The target is a lysozyme from a Terriglobia bacterium, possibly just one domain of the full protein. The site is a helical surface that brings together residues from near both ends of the chain.

Target sequence: MDSEEVIARLETFEGRVPHMYRCTGGDVTIGIGHALLAIGDVAALPWMIGNRPAAANEAQADFQKVAAAPMGLVAGKYAGLTQCRLSDSDILQLARTDLESFVTRLSAELRNWNSYPNPVQAALFDMAFNLGIGGLKKFVKLLEAVDSGDWETAAQECHRRGVSEQRNDAVAALFWRAKSTQARAIG

The starting design is a 64-residue minibinder: MTPLEKFQKKMDEASELFLKNAAEAIEKNKGNPERLKLMLDIIYLIYEGQAYKAIDEYLEDISQ

Predicted complex (target, then binder):
Amino acid sequence: MDSEEVIARLETFEGRVPHMYRCTGGDVTIGIGHALLAIGDVAALPWMIGNRPAAANEAQADFQKVAAAPMGLVAGKYAGLTQCRLSDSDILQLARTDLESFVTRLSAELRNWNSYPNPVQAALFDMAFNLGIGGLKKFVKLLEAVDSGDWETAAQECHRRGVSEQRNDAVAALFWRAKSTQARAIG
Amino acid sequence: MTPLEKFQKKMDEASELFLKNAAEAIEKNKGNPERLKLMLDIIYLIYEGQAYKAIDEYLEDISQ
């Protein structure tokens, strides 16, 4: 699985936002879909105000203001509530760290992860990033199909409600690519 | 609509979306051809998904 391809795909669907905002699910979010669920998550990031490092209380104030704001706004609408920003290089590094963390968890939770074709890994990663690994594991028919190499059924069973049609189409295409590649290798 | 007309409509819609998204990606990524390639690959992936689904639906329709 090519990490830069995966991150670019995530950015297409999650955006790249240098300030805290609320995602469609209501979580305070930063960068490329990175959820800030606890005080430690906020404090761990290299926040800047202009060219100076932000103090911890400045980042926490931004979190509190964004968490109290209404849901359902486009990400840019939250910019005015916030002082702290992440640089592009820090956003990309955070995304790489998130990718590594999710892949580590996927490898531990899905026994056959290392045997899956690259496009299948990319599809499952997008779903796990979006749903959480617990949410992915609820797709029992999908995971049975994946473990049996039934990529057509996997493409049919990967649809997520509340996710854009384009995002669902991209994931289904990744499973269809695995079917197409496997058919050529066998035939 | 006939199965063929439905397929053609779905393919027209997929093509329109591809061209719109590609034009936006080209504009947003001026001067960064490596990133532009990554964005176009993703936009093409979305198109593949839409096309494969249209093909599947057509084949199912004509098998009844």

Every structure and outcome here is computed rather than measured, so the effects are plausible but untested. Each step makes one change to the reference, the best design so far. All the changes fall in the binder's second helix.

How does predicted affinity respond to Glu48Ile? The binder's Glu48 forms a salt bridge with the target's Arg177. Predicted affinity falls sharply, and the variant has no reliable placement on the target. Isoleucine cannot pair with arginine's positive charge, which probably explains the loss.

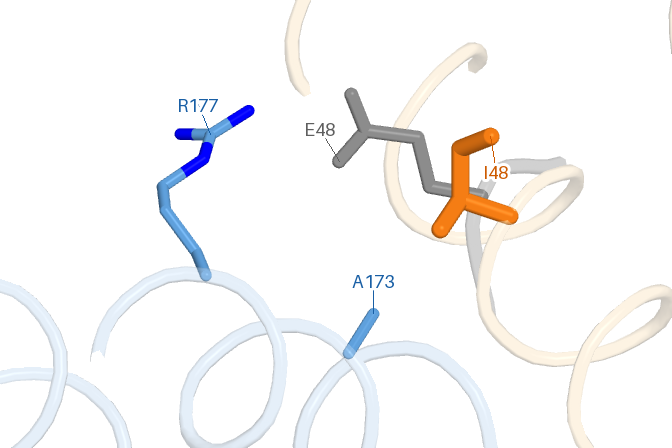
Glu48Ile, with the old side chain in gray, the new one in orange, and the target's Ala173 and Arg177 in blue. Only one of the repeated predictions is pictured each time, with dashes for its possible hydrogen bonds; the text follows the consensus of the predictions, so the two can differ.

Would Ile46Glu set the binder back, given that Ile46 rests against the target's Phe13 and Gln166? Yes, predicted binding is far worse, with no convincing bound arrangement. A likely reason is the cost of pulling a charged group out of water into a spot that suits hydrocarbon.

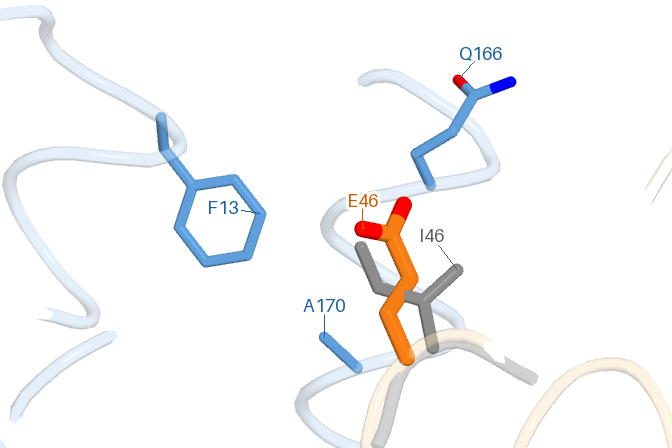
Ile46Glu beside the target's Phe13, Gln166 and Ala170.

What's the verdict on Ile46Gly, at that same contact with Phe13 and Gln166? Unfavorable: modelled binding is much weaker, and the binder's position is uncertain. Glycine adds no charge, so isoleucine's nonpolar bulk seems to matter, though glycine may also loosen the helix.

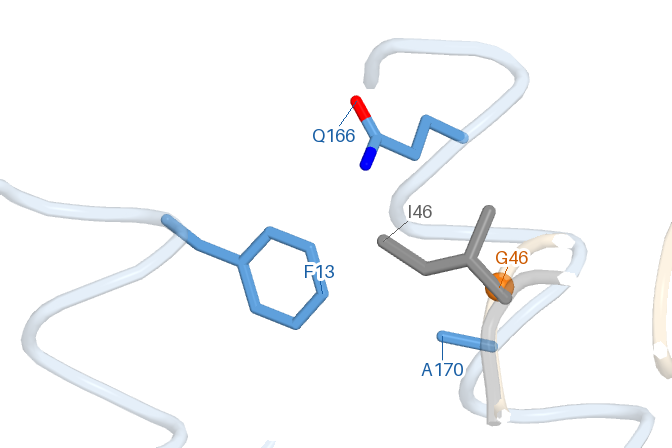
Ile46Gly with the target's Phe13, Gln166 and Ala170.

What happens when Glu48Tyr replaces the partner of the target's Arg177? Predicted affinity drops steeply, and no dependable complex emerges. An aromatic ring can stack against arginine, but here that appears to be no substitute for an opposite charge.

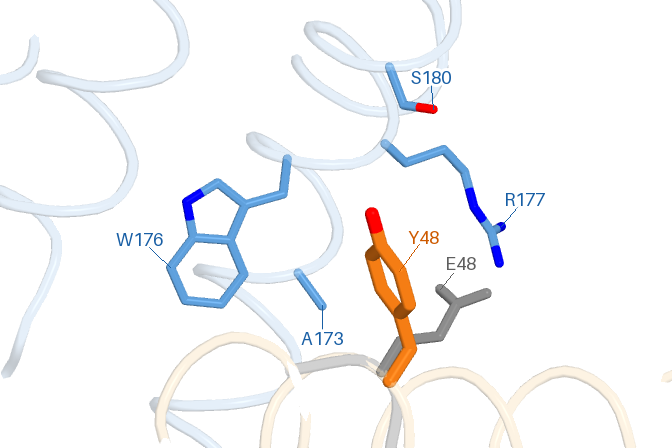
Glu48Tyr near the target's Ala173, Trp176, Arg177 and Ser180.

Would Tyr52Trp be a move backward? The binder's Tyr52 lies against the target's Trp176. In the prediction, the change is more like standing still. The new tryptophan leans on Trp176 too, suggesting that either ring can do the job. The reference keeps Tyr52.

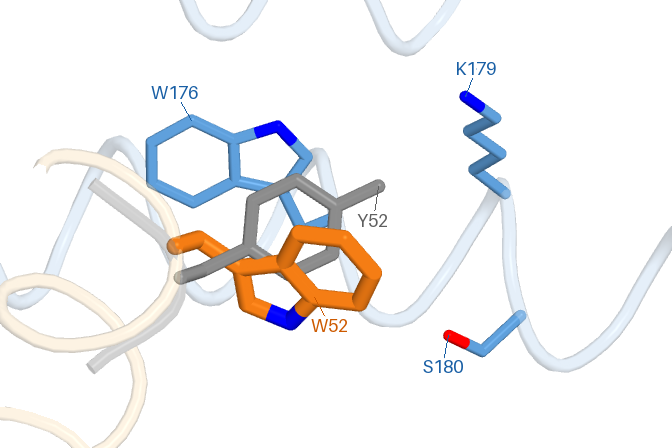
Tyr52Trp alongside the target's Trp176, Lys179 and Ser180.

What's the verdict on Glu48Val, at the salt bridge to the target's Arg177? Unfavorable: predicted binding is weaker, and the binder cannot be placed with confidence. Valine also lacks the negative charge, though the contacts don't explain why it costs less than isoleucine or tyrosine.

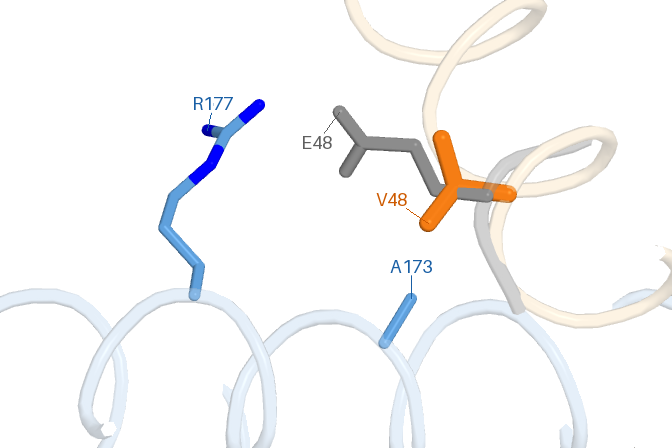
Glu48Val with the target's Ala173 and Arg177.

How does predicted affinity move with Asp56Ala? The binder's Asp56 only grazes the target's Gln156 and Trp176. Predicted affinity rises, and Ala56 joins the reference. Alanine itself just brushes Trp176, and the binder's Met39 loses its contact with the target's Ala8. The gain may come from removing a charge beside an aromatic ring, or from alanine's preference for helices.

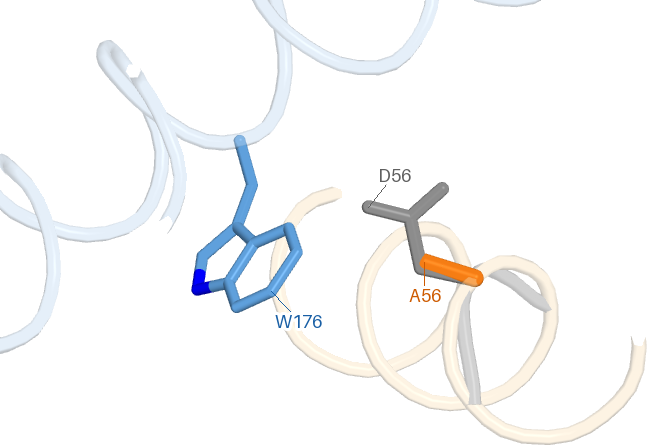
Asp56Ala near the target's Trp176, with the old binder laid onto the new pose.

Would Lys53Phe cost the binder ground? Its Lys53, initially paired with the target's Glu165 and Asp169, now lies along Trp176. Yes, computed binding worsens greatly. Phenylalanine also meets Trp176, while the binder's Leu45 loses touch with the target's Arg9. These small differences don't readily explain so large a drop.

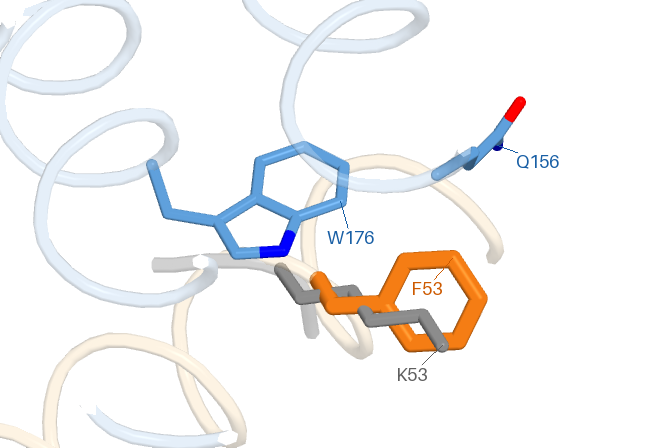
Lys53Phe beside the target's Gln156 and Trp176.

What's the verdict on Glu48Leu, where glutamate still pairs with the target's Arg177? Unfavorable: binding is predicted to be far weaker, with no trustworthy docked structure. Leucine sits comfortably in helices, so the missing charge looks like the common problem at this position.

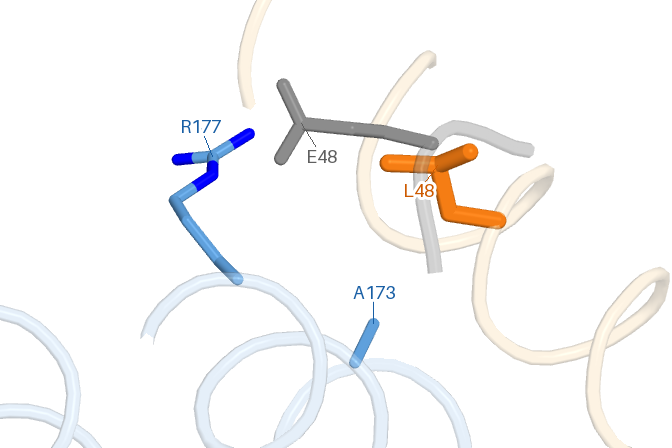
Glu48Leu near the target's Ala173 and Arg177.

What does Met39His do to predicted affinity? The binder's Met39 makes only glancing contact with the target's Thr12 and Gln166. Predicted affinity rises, and His39 is carried forward. Histidine settles against Thr12 and hydrogen-bonds to Gln166, so its compact polar ring probably suits these polar neighbors better. The binder's Leu45 parts from the target's Arg9 here too, suggesting that this loss alone is tolerable.

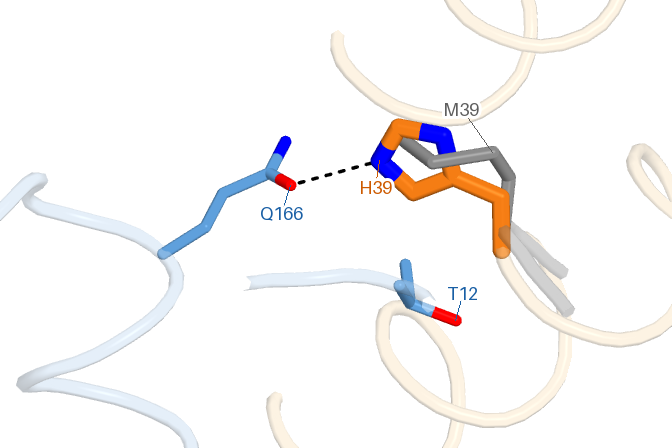
Met39His with the target's Thr12 and Gln166.

Would Ile46Glu be a setback in this updated reference, where Ile46 contacts the target's Gln166, Asp169 and Ala170? Yes, modelled binding is again far worse, and no clear binding mode appears. Glutamate probably sacrifices nonpolar packing, and Asp169 may repel it as well.

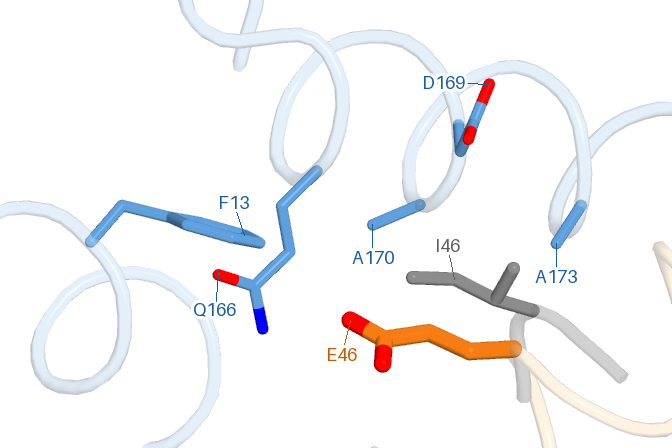
Ile46Glu among the target's Phe13, Gln166, Asp169, Ala170 and Ala173.

What's the verdict on Ala56Phe? By this step, the binder's Ala56 sits against the target's Trp176. The prediction is favorable, with stronger binding, and Phe56 enters the reference. Its ring keeps Trp176 and also reaches the target's Lys179, Ser180 and Ala183. It likely helps by covering surface that alanine is too small to reach.

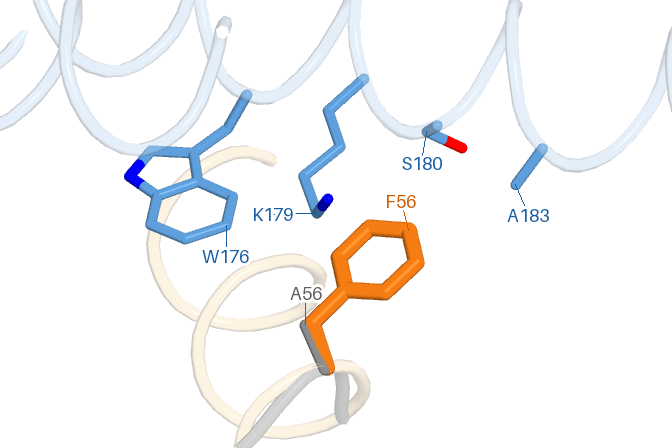
Ala56Phe with the target's Trp176, Lys179, Ser180 and Ala183.

Where does predicted affinity go with Lys53Arg, which replaces the lysine lying along the target's Trp176? It falls a long way. Arginine forms salt bridges with the target's Glu165 and Asp169, and the binder shifts. Its Leu17 meets the target's Gln166, and its Arg35 pairs with the target's Glu11 but approaches the like-charged Arg16. Meanwhile, the binder's His39, Ile42 and Ile46 lose contact with the target's Thr12, Phe13 and Asp169, respectively. The new salt bridges apparently cannot repay the lost packing.

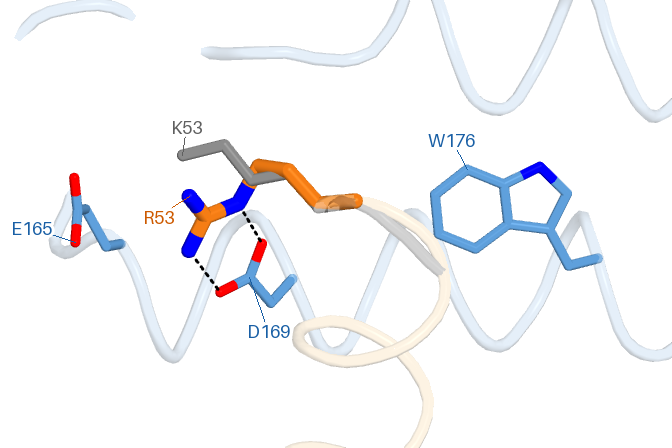
Lys53Arg with the target's Glu165, Asp169 and Trp176, the old binder laid onto the new pose.

Would Gly49Asp take the binder backward? Its Gly49 lightly touches the target's Ala173 and Trp176. Yes, predicted binding deteriorates badly, leaving no well-defined complex. The helices may approach too closely here to fit a larger, charged residue.

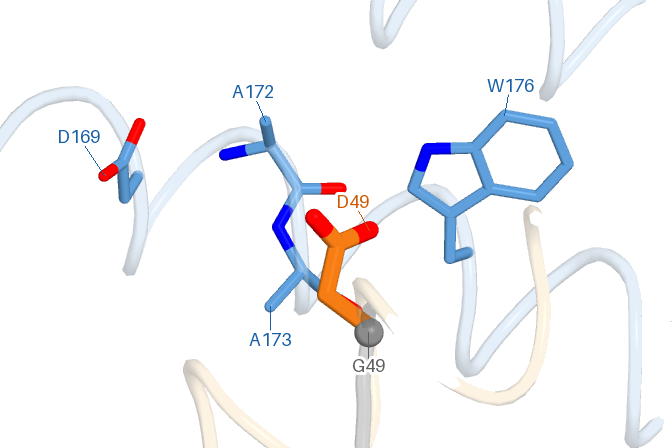
Gly49Asp laid onto the earlier design's pose, near the target's Asp169, Ala172, Ala173 and Trp176.

What's the verdict on Phe56Lys, where the ring covers the target's Trp176, Lys179, Ser180 and Ala183? Unfavorable: expected binding is much weaker. Lysine trades those contacts for a salt bridge with the target's Glu152, and the binder shifts, with the same gains and losses elsewhere as for Lys53Arg. Together with the aspartate and alanine results, this suggests that position 56 prefers nonpolar bulk to either charge.

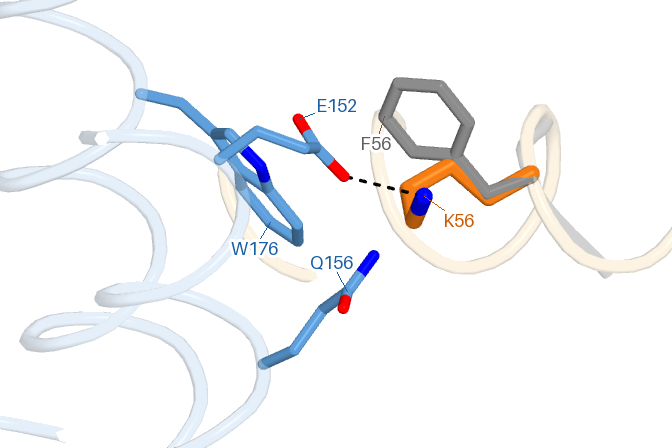
Phe56Lys with the target's Glu152, Gln156 and Trp176, the old binder laid onto the new pose.

The best design carries Met39His and Asp56Phe, the latter reached by way of alanine. It is predicted to bind far better than the start, with a confidently modelled interface.

Final sequence: MTPLEKFQKKMDEASELFLKNAAEAIEKNKGNPERLKLHLDIIYLIYEGQAYKAIFEYLEDISQ

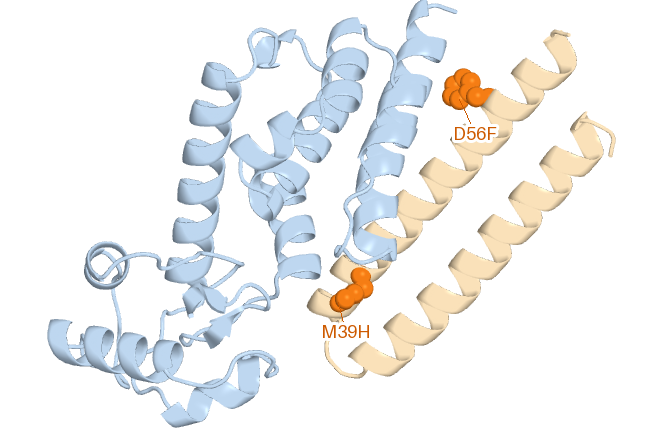
The final complex, with the target in pale blue, the binder in pale orange, and side chains that differ from the start as orange spheres.

For this target, the predictions favor a helix with a nonpolar central face. The binder's Leu38, Ile42, Leu45 and Ile46 provide it, covering target residues that include Ala8, Thr12, Phe13, Ala170 and Leu174. Toward one end, a polar ring at binder position 39 suits the target's Thr12. Toward the other, aromatic rings at 52 and 56 cover the area around the target's Trp176, with tyrosine and tryptophan about equal at 52.

The predictions also favor keeping the binder's Glu48 opposite the target's Arg177, glycine at 49, and lysine at 53, where even arginine fares poorly. They argue against uncharged replacements at 48, glutamate or glycine at 46, aspartate at 49, a charge at 56, and new salt bridges that come at the expense of packing.